The target is a helix-turn-helix domain-containing protein from Oscillospiraceae, shown here as what may be a single domain: MAGKVKKMTIGERIRGLREQRNMSQAEFARRLNVTRATASAWEQGVNLPTAGYLIDMARLFRVSSDYLLGLSSANTLSLGGLTPQELNLVYELVNYIEQSHSRES

The starting design is a 90-residue minibinder: SISDLTEEERDEMIFRLAKKTVKIFKRIARRARRRGHHDFARMVEVGLRDIERTLDAGEVLTPKQLDQLLSIIALVLSALGISFAFLLAA

Modelled complex:
Amino acid sequence: MAGKVKKMTIGERIRGLREQRNMSQAEFARRLNVTRATASAWEQGVNLPTAGYLIDMARLFRVSSDYLLGLSSANTLSLGGLTPQELNLVYELVNYIEQSHSRES
Amino acid sequence: SISDLTEEERDEMIFRLAKKTVKIFKRIARRARRRGHHDFARMVEVGLRDIERTLDAGEVLTPKQLDQLLSIIALVLSALGISFAFLLAA
């Protein structure tokens, strides 16, 4: 008996959360505006959801995206951080992108 | 001020900042992979792949690619324990 502990995949977490809510895979796909085949592929681990769909799932299930990714608060600290300069650069980027959307509409 | 930029000037700023952000986030993804966070690392790397190709071609990111980039930013900042209020302000 190997001492390996298998970490749950993102697909397994998605399936678990969906089933906890008595939600069919078809309903889940509809809520996310994807095909059932796409939702099935995510749950089976054939395809990874995009960052956008992960955020939508987090909102749908009322969990954090970190939970879906298997990250704890302790694990987030272990990834390291951004320097103040890097964080400012990222915030500037977001500001410019959001202005682009505002002007268009 | 930022609100006074032409569309061309804004595209140029986005291009420059996006290229730097891709490099930073690839570094974070590599670190995450080393620490066993394989789903997170893969999601970031895959999500940036299309964006990086466009930037390397010298092209402007499409609105869809900009939305993808914002989502990746939100994911990465959340993973680092940094609040990302900009998506909530919409």

The site has two main parts. Binder helices 1 and 3 lie against a target helix running from E86 to R103, while binder helices 2 and 3 meet a patch around the target's L48, A51, L54 and L69. All structures and binding effects are computed, and none has been checked by experiment. Each round modifies the reference, the best design so far. Substitutions always refer to the binder.

## Round 1: positions 2, 31 and 43

With I2→P, R31→N and M43→V, predicted binding is stronger. In helix 2, methionine reaches only the target's L54, whereas the compact, branched valine packs against L48, A51 and L54. N31 stays against target L79 but lacks arginine's hydrogen bond to its backbone, and P2 gives up most of isoleucine's contact with target Y96 and Q99. Valine's fit is a plausible cause, though the three cannot be separated. All enter the reference.

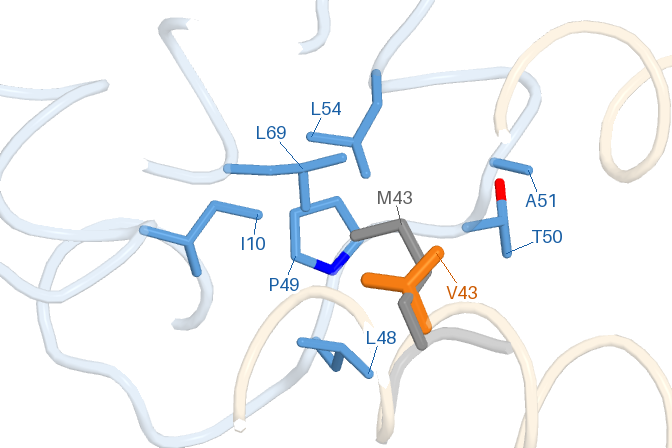
M43→V near target L48, A51 and L54, with the old side chain gray, the new one orange and target residues blue. In every panel, a dashed line is a polar contact in that particular model; some don't hold up in repeat predictions, and the text doesn't count them.

## Round 2: positions 2 and 67

P2→S and D67→H leave predicted binding about the same. The original residues only graze the target's Q99 and H101, and their replacements make no lasting contact, so little seems to be at stake. The reference stands.

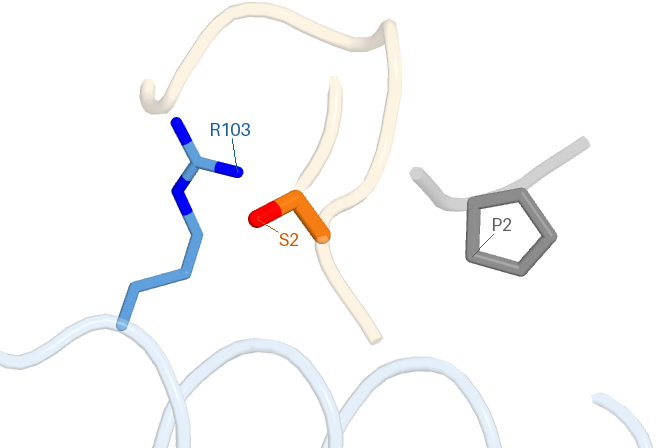
P2→S with target R103, the old binder overlaid on the new pose.

## Round 3: positions 17 and 69

The pair L17→K and L69→M is level with the reference by the score. In helix 1, lysine's long hydrocarbon stem preserves leucine's packing on target L89, E92, L93 and Y96, and its tip adds a salt bridge to E92. M69 sits more closely against target L93 and I97. The added contacts bring no net gain, and neither substitution is kept.

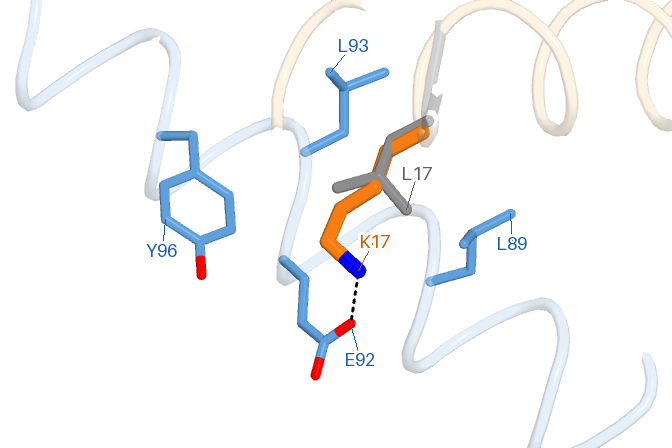
L17→K among target L89, E92, L93 and Y96.

## Round 4: positions 10 and 75

Predicted binding weakens with R10→Q and L75→W. Q10 trades packing on target Y96 for a hydrogen bond to its backbone. In helix 3, tryptophan extends leucine's contacts with target A51 and L69 to L54 and I55. However, binder F40 and S71 lose their packing, and binder S78 loses its hydrogen bond to target D66. The bulky ring may be displacing its neighbors. The pair is dropped.

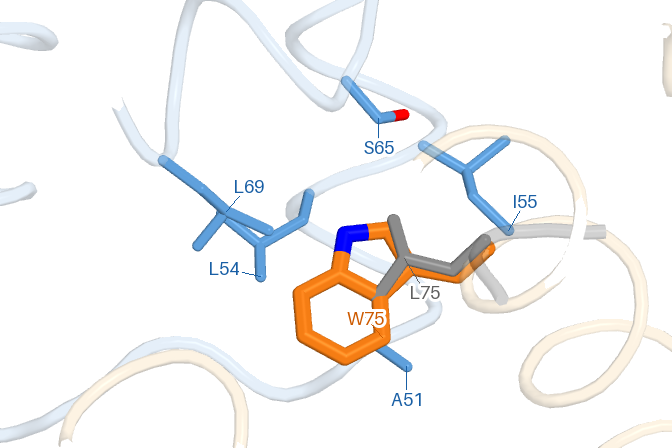
L75→W beside target A51, L54, I55 and L69.

## Round 5: positions 2 and 79

P2→Q with A79→H is inferior by the score. Q2 gains contacts with target Y96 and Q99, while H79 packs on target L71 and hydrogen-bonds to D66. Meanwhile, the bond from binder S78 to D66 disappears, as do contacts made by binder D39 and F40. Histidine may be too large for alanine's place. The reference is unchanged.

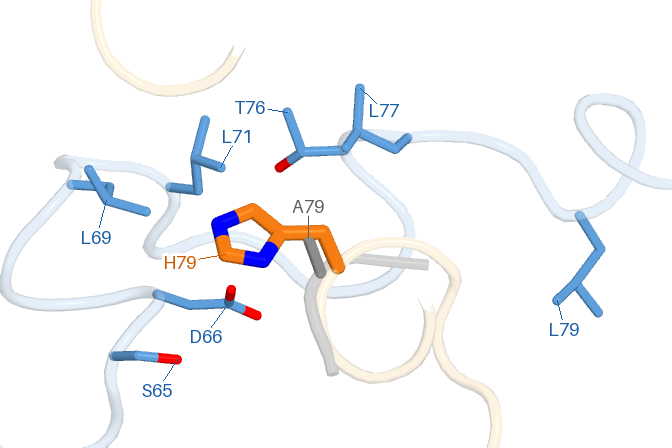
A79→H near target D66, L71 and L79.

## Round 6: positions 35 and 84

R35→A and F84→L make predicted binding stronger. Position 35, at the end of helix 1, only brushes target S78 with either side chain, and position 84 in helix 4 has no consistent target contact before or after. The contacts do not explain the gain. Both substitutions join the reference.

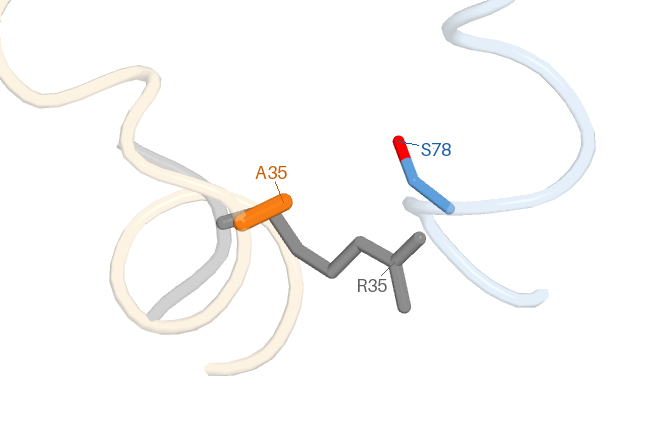
R35→A beside target S78.

## Round 7: positions 24 and 88

Little changes in predicted binding with I24→L and L88→I. L24 retains the contact with target E86 and also reaches L82, while position 88 stays off the interface. These exchanges between isomers preserve size and hydrophobicity, which may be why they are tolerated. Neither is adopted.

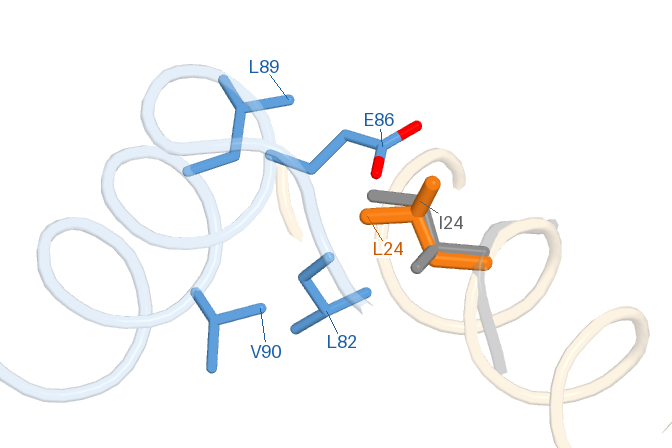
I24→L near target L82 and E86.

## Round 8: positions 40, 78 and 87

Together, F40→M, S78→D and L87→P give weaker predicted binding. M40 keeps phenylalanine's contacts with target L71 and L79 and adds L69. D78 hydrogen-bonds to target S65, but replaces serine's bond to D66 with a negative charge next to that aspartate. P87 loses a slight contact with target V94 and could distort helix 4. Repulsion and distortion are both plausible costs, and the set is discarded.

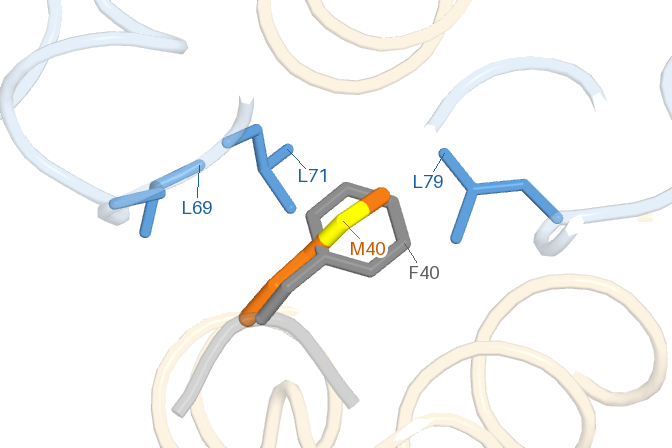
F40→M against target L69, L71 and L79.

## Round 9: position 69

On its own, L69→I ties with the reference by the score. Isoleucine sits more loosely against target L93, which gains a contact with binder A18. This helix 3 position appears to accept several sizeable hydrophobic side chains. Leucine stays.

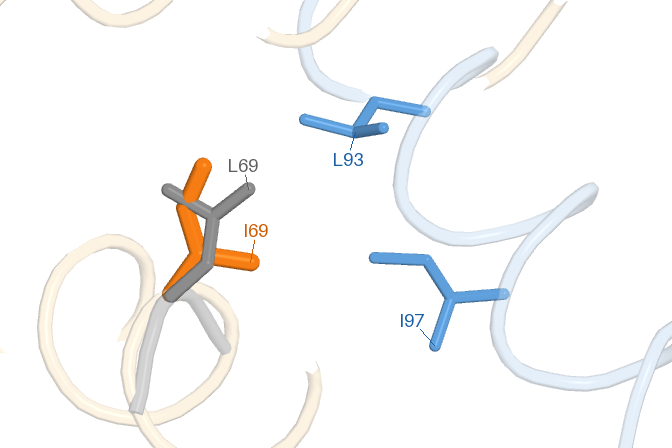
L69→I near target L93 and I97.

## Round 10: positions 69 and 79

Predicted binding is far weaker with L69→A and A79→K. Alanine is too short to reach target L93, and K79 only skims target T76 and L79, forming no salt bridge. Binder I28 and L75 also lose packing contacts. A cavity at 69, a poorly accommodated charge at 79, or both could be responsible. Neither is carried forward.

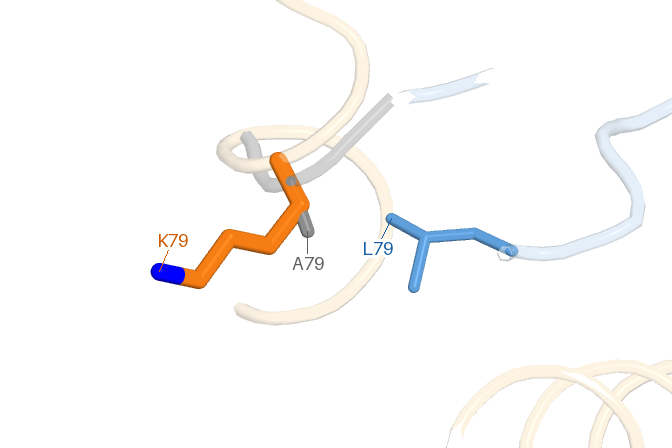
A79→K by target L79, with the old binder overlaid on the new pose.

## Round 11: position 63

P63→R makes no appreciable difference to predicted binding. Proline has no regular target partner, and arginine only just reaches target H101, while binder L75 loses contact with target A51. The position seems peripheral, and proline remains.

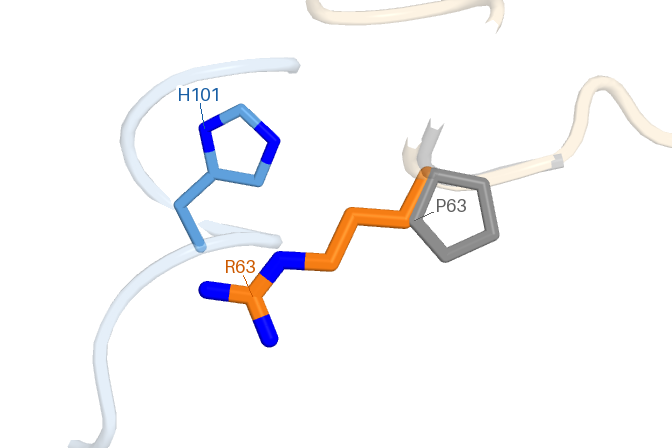
P63→R near target H101.

## Round 12: positions 37 and 75

The combination of H37→F and L75→Q is inferior by the score. In the loop before helix 2, phenylalanine keeps histidine's packing on target L71 and N75. Of leucine's partners here, target A51, L54, I55 and L69, glutamine retains only A51. A polar amide probably suits this hydrophobic patch poorly, although it is not tested alone. The reference holds.

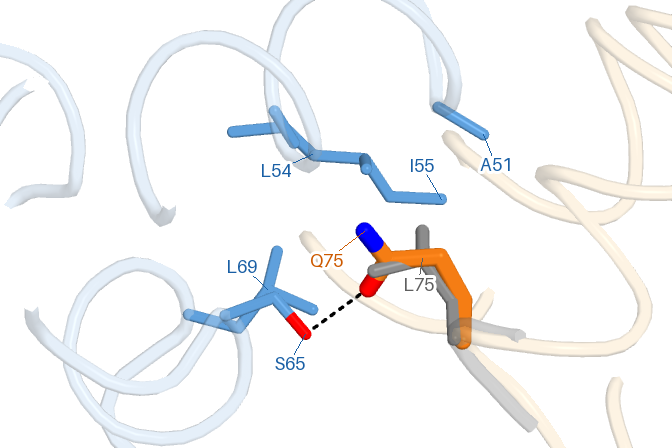
L75→Q facing target A51, L54, I55 and L69.

## Round 13: position 78

S78→Y weakens predicted binding. Tyrosine packs against target S64 and D66 but loses serine's hydrogen bond to D66. This single substitution suggests that a short hydroxyl donor serves the aspartate better than a large ring does. Serine is retained.

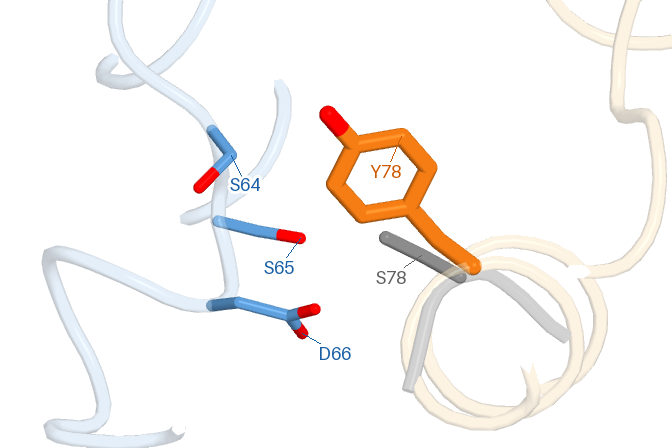
S78→Y beside target S64, S65 and D66.

## Round 14: positions 2, 20 and 74

With P2→F, K20→Q and A74→Y, predicted binding is essentially unchanged. F2 packs on target Y96, Q20 preserves lysine's contact with target L89, and Y74 turns a marginal contact with target I55 into a firm one. More aromatic contact yields no overall benefit, and none of the three is kept.

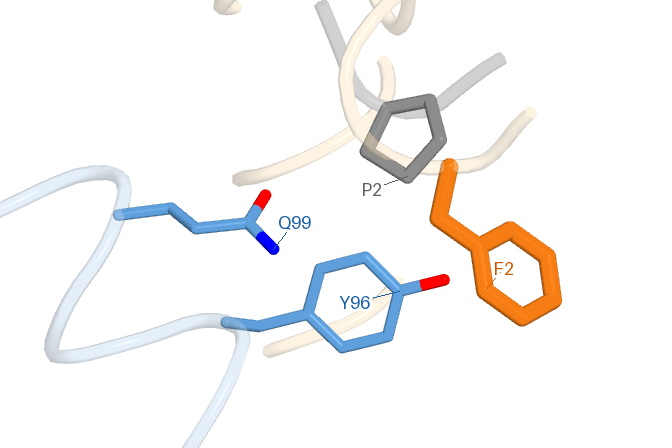
P2→F near target Y96 and Q99.

## Round 15: positions 7 and 88

E7→Q plus L88→M matches the reference by the score. Q7 comes only into fleeting contact with target S100, and methionine, like leucine, finds no stable partner. Both positions appear to lie outside the main interface, and they stay as they were.

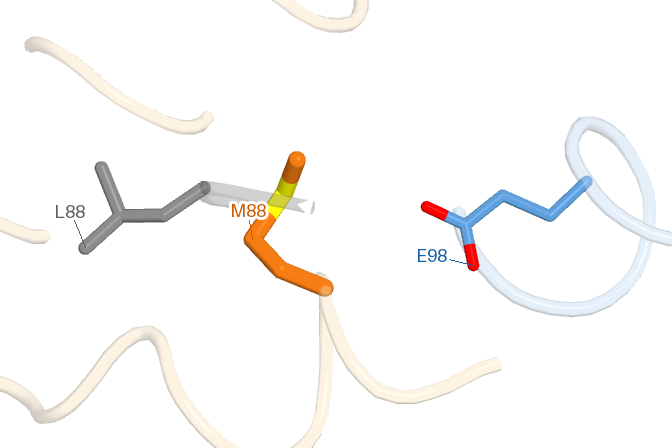
L88→M with target E98, the old binder overlaid on the new pose.

## Round 16: positions 77 and 82

Predicted binding holds steady with L77→Y and I82→V. Tyrosine packs on target L82, L87 and V90, which leucine only grazes. The shorter V82 draws back from target L87, and binder F25 loses contact with target V90. Gains and losses may cancel, and the pair is set aside.

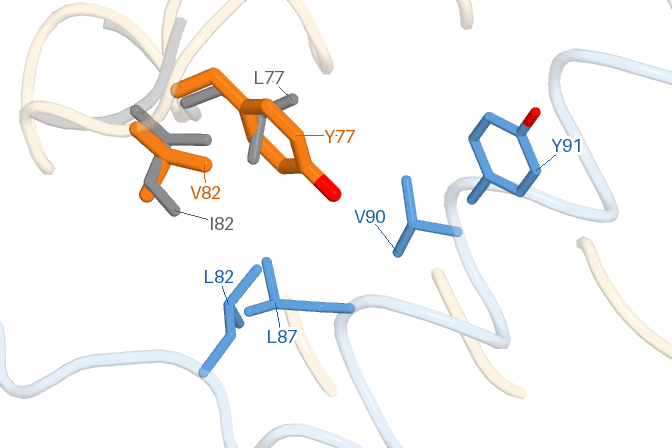
L77→Y and I82→V around target L82, L87, V90 and Y91.

## Round 17: positions 13 and 43

M13→I and V43→Y result in weaker predicted binding. I13 packs on target Y96 as methionine does. Y43 keeps contact with target L48, reaches I10 and hydrogen-bonds to the backbone of P49, but abandons A51 and L54. The ring probably cannot fit where valine sits. Both are rejected.

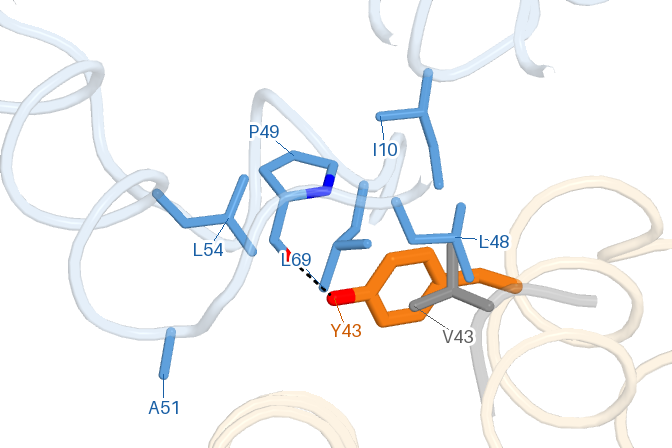
V43→Y among target I10, L48, P49, A51 and L54.

## Round 18: position 37

H37→E is superior by the score. Glutamate preserves the packing on target L71 and N75, and adds a salt bridge to K7 and hydrogen bonds to N75 and the backbone of S72. Binder A35 also gains a backbone hydrogen bond to N75, though binder I28 loses contact with target L82. The gain likely comes from placing a carboxylate among a positive charge and several hydrogen-bond donors. E37 enters the reference.

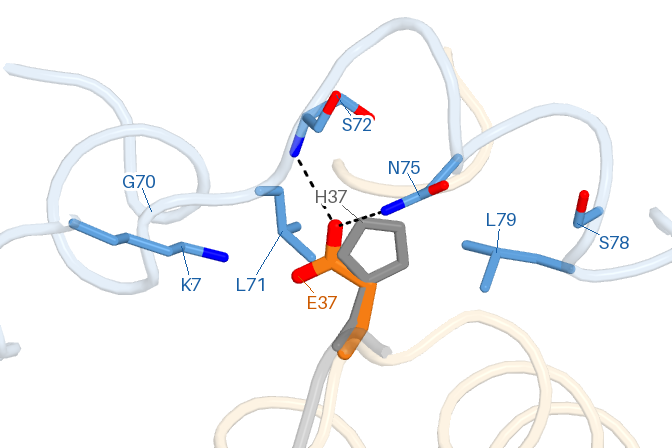
H37→E near target K7, L71, S72 and N75.

## The final design and its interface

The best design carries I2→P, R31→N, R35→A, H37→E, M43→V and F84→L. Its predicted binding is far stronger than that of the start, and its interface is modeled with confidence.

The final sequence is: SPSDLTEEERDEMIFRLAKKTVKIFKRIARNARRAGEHDFARVVEVGLRDIERTLDAGEVLTPKQLDQLLSIIALVLSALGISLAFLLAA

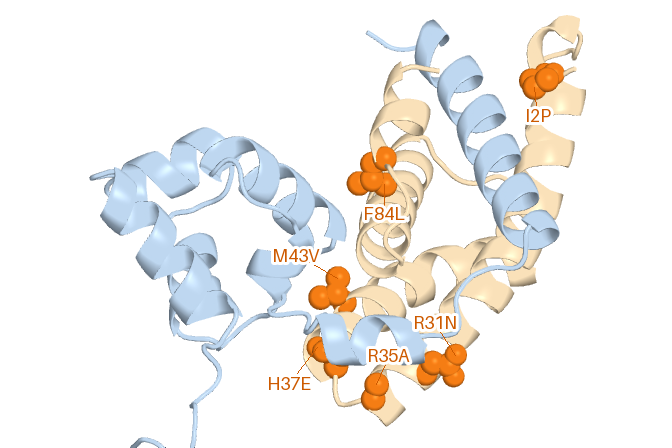
The final complex, with the target pale blue, the binder pale orange and side chains that differ from the start as orange spheres.

The predictions favor a largely hydrophobic face along the target's L89, V90, L93, V94, Y96 and I97. Binder I14, L17, T21, F25, L66, L70 and I73 supply it, though most of these are never varied. Beside them, position 69 tolerates leucine, isoleucine or methionine. At the patch formed by target L48, A51, L54 and L69, modest aliphatic side chains fare best: valine at binder position 43 and leucine at 75.

The favored polar residues have specific partners. Glutamate at binder position 37 meets target K7, S72 and N75, and serine at 78 bonds to target D66. Each is supported by a single substitution, while the salt bridge from binder R27 to target E86 is present in the final model but untested.

The predictions argue against tyrosine at 78. With less certainty, since the substitutions come in groups, they also disfavor aspartate at 78, large rings at 43 and 75, glutamine at 75, alanine at 69, histidine or lysine in place of A79, and proline at 87. Extra contacts alone often bring no predicted benefit, especially when existing ones are lost to make room.